A cysteine in a surface loop marked the site studied on glutathione peroxidase, an enzyme that reduces peroxides. The site consisted mostly of loops, in which glycines and polar residues lay alongside a tryptophan and other aromatic side chains.

The target had the sequence: MFGCISNQMKLATILGGIFLMQASLPAASSVHEFTLNNIDGKPAPLAAYKGKVLLVVNVASQCGYTPQYAGLEALYRKYKDKGLVVVGFPANNFGSQEPGTNEEIKQFCTRKYDVTFPMYAKISVKGTDEAPLYKFLTSGSGAVKWNFTKFLVDRDGKVIGRFDSAVAPESAELVGAVEEALKR

The starting design was a 69-residue minibinder: MTELERLAREIYEKNFPDSPYSFEDFKRVVIAGFPPEDAPDNLDELNRKMEVAVEYPELMRLRREYFER

A model of the two together, with the target as the first chain:
Amino acid sequence: MFGCISNQMKLATILGGIFLMQASLPAASSVHEFTLNNIDGKPAPLAAYKGKVLLVVNVASQCGYTPQYAGLEALYRKYKDKGLVVVGFPANNFGSQEPGTNEEIKQFCTRKYDVTFPMYAKISVKGTDEAPLYKFLTSGSGAVKWNFTKFLVDRDGKVIGRFDSAVAPESAELVGAVEEALKR
Amino acid sequence: MTELERLAREIYEKNFPDSPYSFEDFKRVVIAGFPPEDAPDNLDELNRKMEVAVEYPELMRLRREYFER
């Protein structure tokens, strides 16, 4: 009598659990699961950055924070041999401050700011057309609010920090977080 | 007053006569490219008002030149 009830509850739980897991689980657990086009329009999987610490930044050419490109490049050059990669995602979601084509964006950041870190093709970072990468990045902290929001990503592709637009690349807060992530 | 600032004021006054956002807020976002000084609950509304500005080719040309200096 007692074993029949336990078995019935056990079976229903297993079937319900399997169904719920299949229906409700997120598609991604790491940034390394995403592929986006680089700024030249070629597929560039983020799996190429396994084992690197990433600083993922949504960028714009006509923003008051656009001079942060210089600090981002300096940070990249200083720490790239220790495993840091800065990755730029142009986006036109805030104040229409990135209206140009990918080629125009590439020329701007290269010519004016000497950017050498990887740049991707323009995406949406909020709203109904938000790129799946940014749905993943923002899942724990809420939507991106402006250009030059930074996400720190560990060597396993997990988000470990977020820094809003006004946090400069050379700030003690951001540099310290990068150095701590690189030690792990 | 710069030509960019003068044109931005004309656009603001024509299109947003009853806006709760000041011309200084509009100018800060449209010309200087910063978020509003206060983080308004209605940032999407401000962004939508900014989209009117992009329909003015002369403003967009002057703004591009400003950031390319």

All structures and changes in binding described here were computational predictions, and none was observed experimentally. Each candidate was made from the best design so far, termed the template.

## Candidate 1: G33Y

G33Y gave a far worse predicted binder. In the template, this loop glycine formed a backbone-to-backbone hydrogen bond with target G64, whereas the variant could not be placed reliably on the target. Glycine fits tight spaces and adopts backbone angles unfavorable to other residues, and either property may have been needed here.

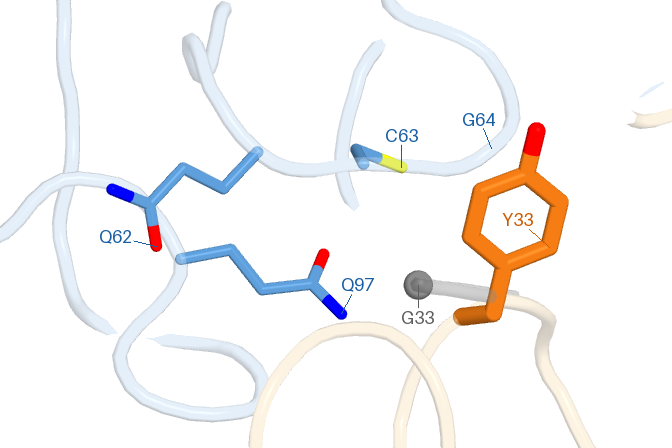
The G33Y edit, with the old side chain in gray, the new one in orange, and target Q62, C63, G64 and Q97 in blue. These views use one predicted model apiece and draw its polar contacts as dashes; the description keeps to bonds found in a majority of the models.

## Candidate 2: D41E and F67M

With D41E and F67M, the binder was expected to bind less tightly. Binder D41, in a loop, had no stable target contact, while F67 in helix 4 rested against target Q62 and C63. No dependable complex emerged for the variant. Exchanging a rigid ring for a flexible chain was the likelier cause, although the edits were not separated.

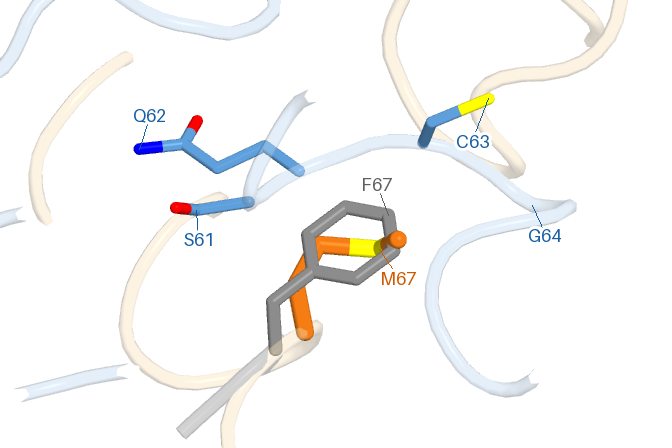
The F67M edit beside target S61, Q62, C63 and G64.

## Candidate 3: D38P

In the D38P variant, the modelled interaction with the target was strengthened. Neither residue at this loop position touched the target consistently, so the contacts did not explain the gain. Proline restricts the backbone and may have steadied the loop in its bound shape. This candidate became the template.

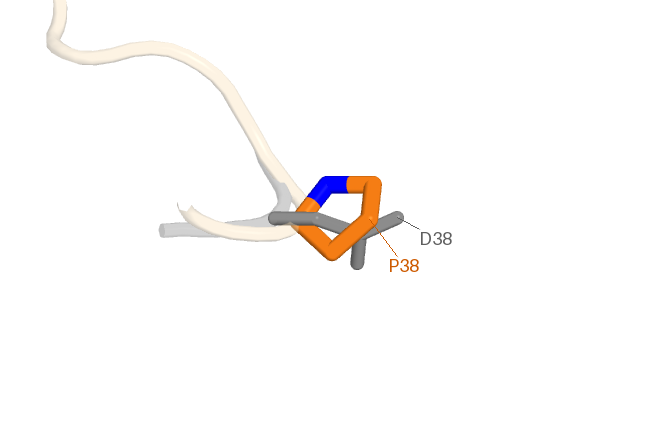
The D38P edit, with no target residue near enough to be drawn.

## Candidate 4: P35Y and P36Y

P35Y with P36Y produced a much poorer predicted binder. Both loop prolines had lain against target W146, and P35 also against target Y65. The tyrosines instead formed backbone hydrogen bonds to Y65. Proline rings stack well on aromatic faces, and the new bonds apparently did not compensate for the lost packing.

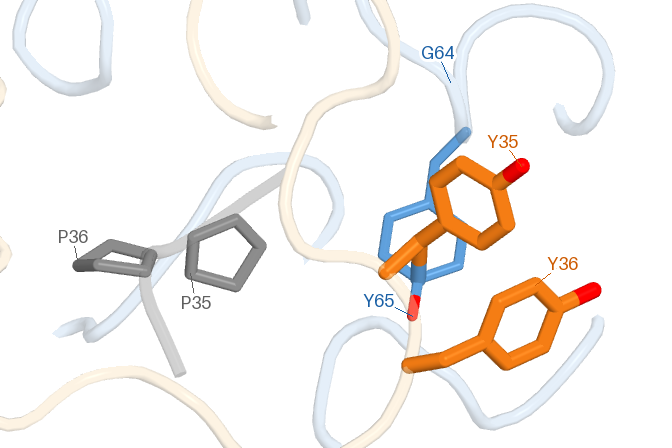
The P35Y and P36Y edits near target G64 and Y65, with the old binder laid onto the new pose.

## Candidate 5: P35N and R63Q

With P35N and R63Q, binding was expected to be far weaker. Binder P35 had met target Y65 and W146, while R63 in helix 4 had hydrogen-bonded to target Q62 and the backbone of G95 and S96. The variant had no trustworthy binding geometry. Asparagine lacks proline's nonpolar ring and glutamine lacks arginine's reach, so either could have been responsible.

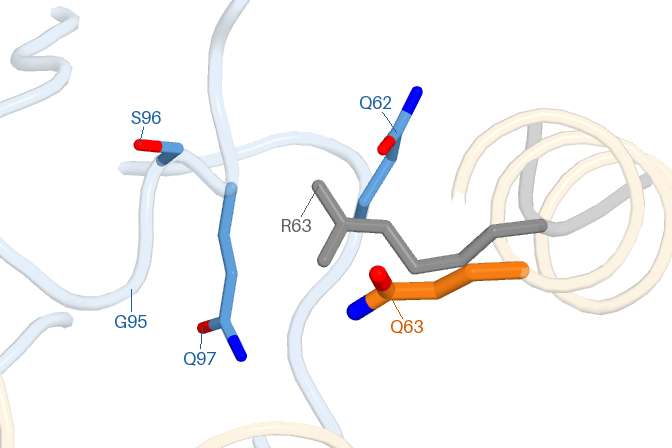
The R63Q edit beside target Q62, G95, S96 and Q97.

## Candidate 6: L46A and M60L

In the variant carrying L46A and M60L, the computed interaction was weakened. Binder position 46, in helix 3, had no lasting target contact before or after. In helix 4, M60 had packed against target P99, a contact that the shorter leucine lost. This may have outweighed new packing between binder N47 and target F94, though L46A could also have contributed.

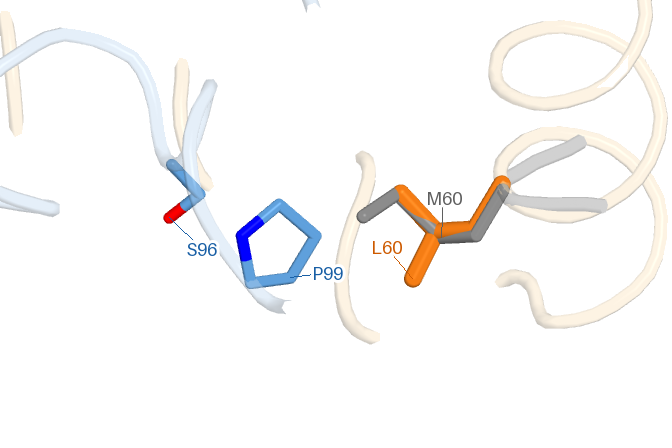
The M60L edit near target S96 and P99.

## Candidate 7: G33S

G33S yielded a far worse binder in the prediction. The backbone of the template's G33 hydrogen-bonded to target G64 and W146, but no reliable arrangement was found with serine. That a small side chain fared badly, as tyrosine had, suggested a need for glycine itself.

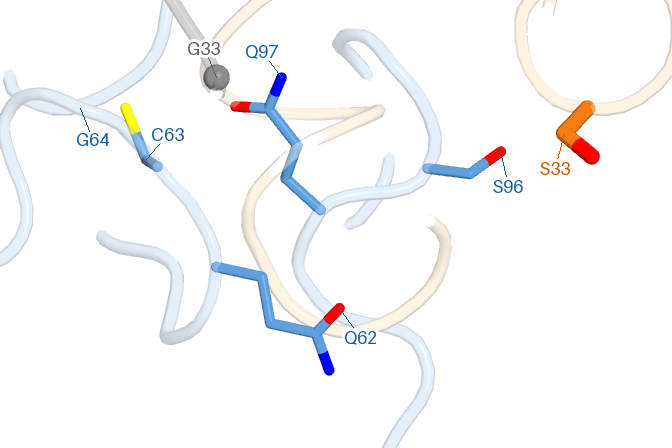
The G33S variant laid onto the template's pose, near target Q62, C63, G64, S96 and Q97.

## Candidate 8: F34I

With F34I, the binder was expected to bind much less tightly. Isoleucine kept this loop position against target G64 and Y65, and binder F67 gained a backbone hydrogen bond to target K112, so the contacts alone did not account for the decline. A flat ring plausibly covered the glycine and tyrosine more closely than a branched chain could.

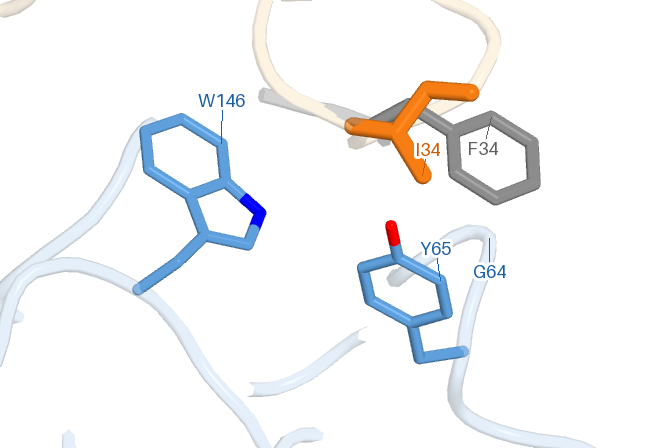
The F34I edit beside target G64, Y65 and W146.

## Candidate 9: G33F and F34I

When G33F was combined with F34I, the predicted interaction was greatly weakened. In the template, these residues supplied backbone hydrogen bonds to target G64 and W146 and packing against G64 and Y65. The variant's placement was uncertain. Because F34I was already damaging alone, the effect of G33F could not be isolated, but the result was consistent with a preference for glycine.

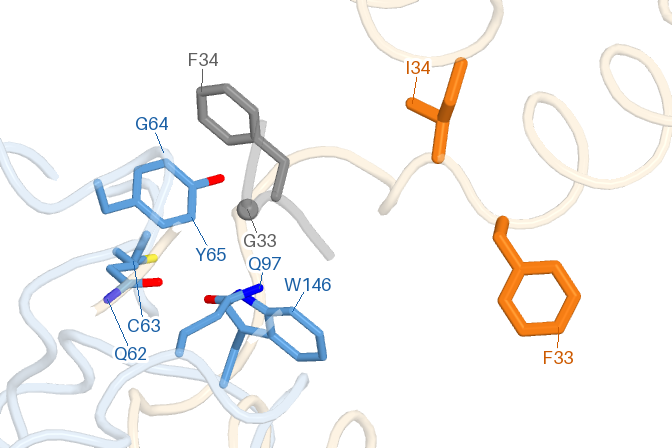
The G33F and F34I variant laid onto the template's pose, near target residues including G64, Y65 and W146.

## Candidate 10: P36Y and E68D

P36Y with E68D made a much worse predicted binder. The loop tyrosine lost the contact that proline had made with target W146. In helix 4, E68 had rested on target F108, whereas the shorter aspartate only grazed F108 and K112. Either loss may have mattered, despite a new backbone hydrogen bond from binder F67 to target K112.

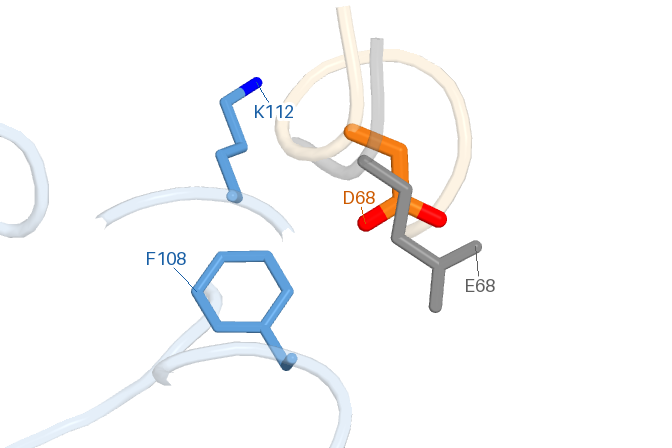
The E68D edit near target F108 and K112.

## Candidate 11: V54A and Y66R

With V54A and Y66R, tighter binding was expected. Binder position 54, in helix 3, only brushed target S96 before and after, and position 66, in helix 4, made no persistent target contact. The contacts therefore offered no explanation, and neither edit could be credited alone. Both joined D38P in the template.

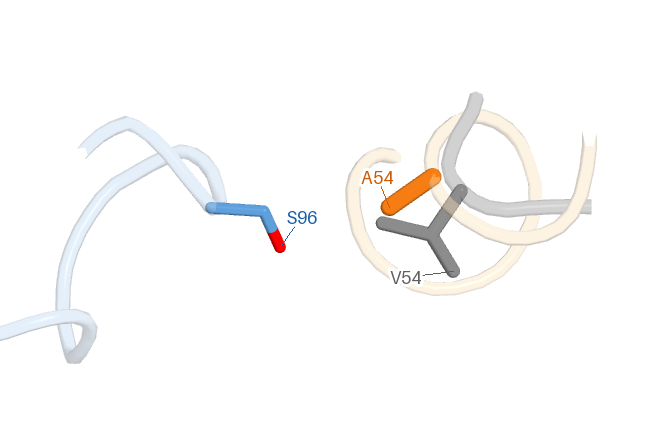
The V54A edit near target S96.

## Candidate 12: A32R and L43E

In the A32R and L43E variant, the modelled interaction was severely weakened. Binder position 32, in helix 2, retained its backbone hydrogen bond with target G64. In helix 3, glutamate lost leucine's packing against target K145 and W146, and binder N47 lost its bond to the backbone of target G95. A carboxylate probably suited the tryptophan surface poorly, even with a lysine nearby, although a cost from A32R was not excluded.

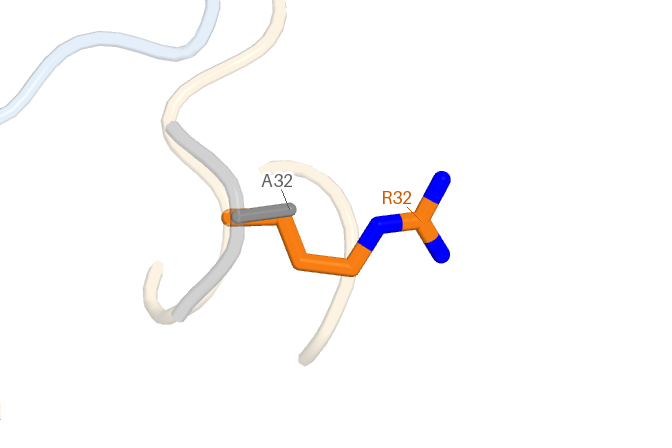
The A32R edit, with no target residue within drawing range.

## Candidate 13: R64T and F67T

R64T with F67T resulted in a far poorer computed binder. In helix 4, T64 hydrogen-bonded to target Q62, which arginine had scarcely reached. Binder T67 touched target Q62 and F108 and made a backbone hydrogen bond to K112, but lacked phenylalanine's contact with target C63. Binder E68 also ceased to pack against F108. The lost packing seemingly counted for more than the added bonds.

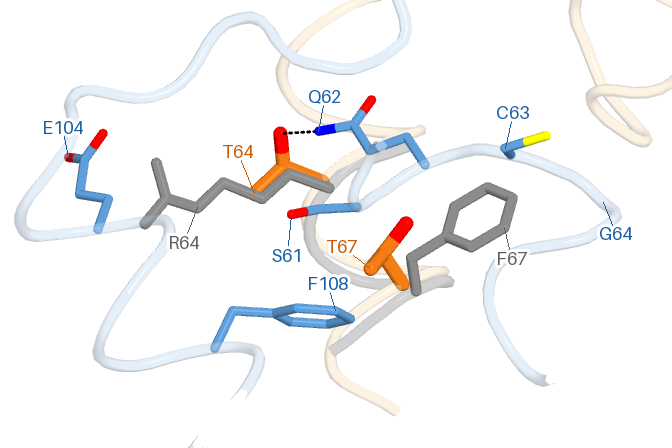
The R64T and F67T edits near target residues including Q62, C63 and F108.

## Candidate 14: A39L and R69Q

With A39L and R69Q, the binder was expected to bind more tightly. In the loop, leucine reached target K145, where alanine had made no stable contact. The binder's terminal residue kept its backbone hydrogen bond to target K112. Leucine may have exploited the hydrocarbon portion of K145, while removing arginine may have eased repulsion near K112. Both edits entered the template, their separate contributions unresolved.

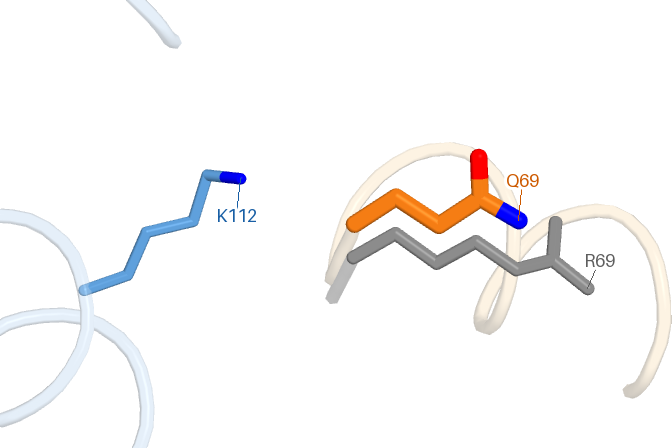
The R69Q edit beside target K112.

## Candidate 15: F34G and M50L

In the variant with F34G and M50L, the predicted interaction was sharply weakened. Phenylalanine had covered target G64 and Y65, but glycine only skimmed G64. Binder position 50, in helix 3, stayed against target G95. Elsewhere, binder L43 lost contact with target F94, and binder N47 lost its bond to the backbone of target N93. Given the F34I result, removal of the ring was the more plausible cause.

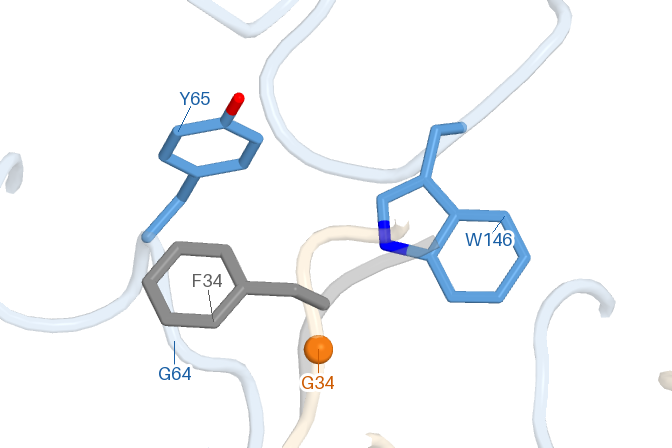
The F34G edit near target G64, Y65 and W146.

## Candidate 16: M50Q

M50Q gave a worse predicted binder. Glutamine still lay against target G95, and binder R63 gained a hydrogen bond to that glycine's backbone, but binder L43 lost its packing against target W146. The polar amide may have covered G95 less favorably than methionine and altered the seating of helix 3.

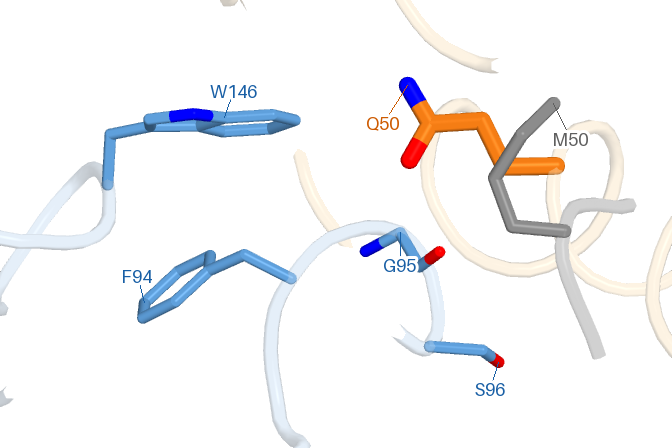
The M50Q edit beside target F94, G95, S96 and W146.

## Candidate 17: F34Y and R63K

With F34Y and R63K, weaker binding was expected. Tyrosine preserved the packing against target G64 and Y65 and added a hydrogen bond to the G64 backbone. Lysine lost arginine's bonds to target Q62 and the S96 backbone, leaving only glancing contacts. Positive charge alone thus appeared insufficient to replace the branched guanidinium group, although F34Y was never assessed separately.

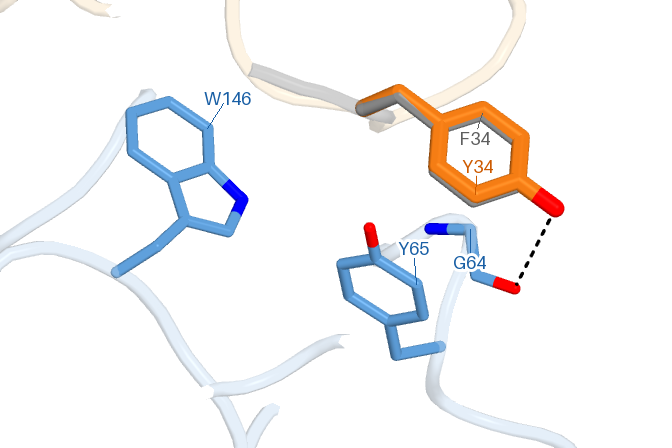
The F34Y edit near target G64, Y65 and W146.

## The resulting design and the preferences of the site

Candidate 14 was the best design overall, carrying D38P, A39L, V54A, Y66R and R69Q. It was predicted to bind far better than the starting design, through a confidently modelled interface.

Its sequence was: MTELERLAREIYEKNFPDSPYSFEDFKRVVIAGFPPEPLPDNLDELNRKMEVAAEYPELMRLRRERFEQ

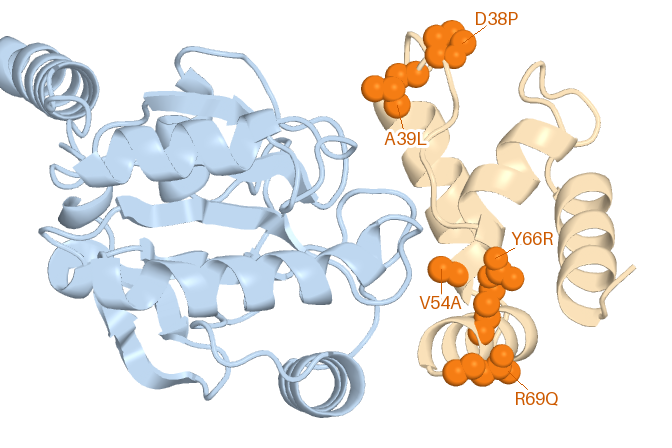
The final complex, with the target in pale blue, the binder in pale orange, and side chains that differ from the start as orange spheres.

The predictions favored a binder loop fitted closely against target G64, Y65 and W146. Binder A32 and G33 supplied backbone hydrogen bonds to G64, and the preferred residues were glycine at 33, an aromatic ring at 34, and probably proline at 35 and 36. Further along, proline was favored at 38, and leucine at 39, against target K145, formed part of a beneficial pair of edits.

In helix 3, the predictions favored nonpolar side chains at binder position 43, facing target F94, K145 and W146, and at position 50, over target G95. Binder D44 formed a salt bridge with target K126, and binder N47 bonded to the backbone of target N93 and G95, but neither was varied. In helix 4, the favored pairings were binder M60 with target P99, R63 with target Q62 and S96, F67 with target Q62 and C63, and E68 with target F108, all inferred from combined edits.

The changes to avoid, according to the predictions, were adding a side chain at binder position 33, removing the ring at 34, placing polar groups at 43 or 50, and shortening the contacting side chains of helix 4. Designs that traded close packing for new hydrogen bonds were consistently disfavored.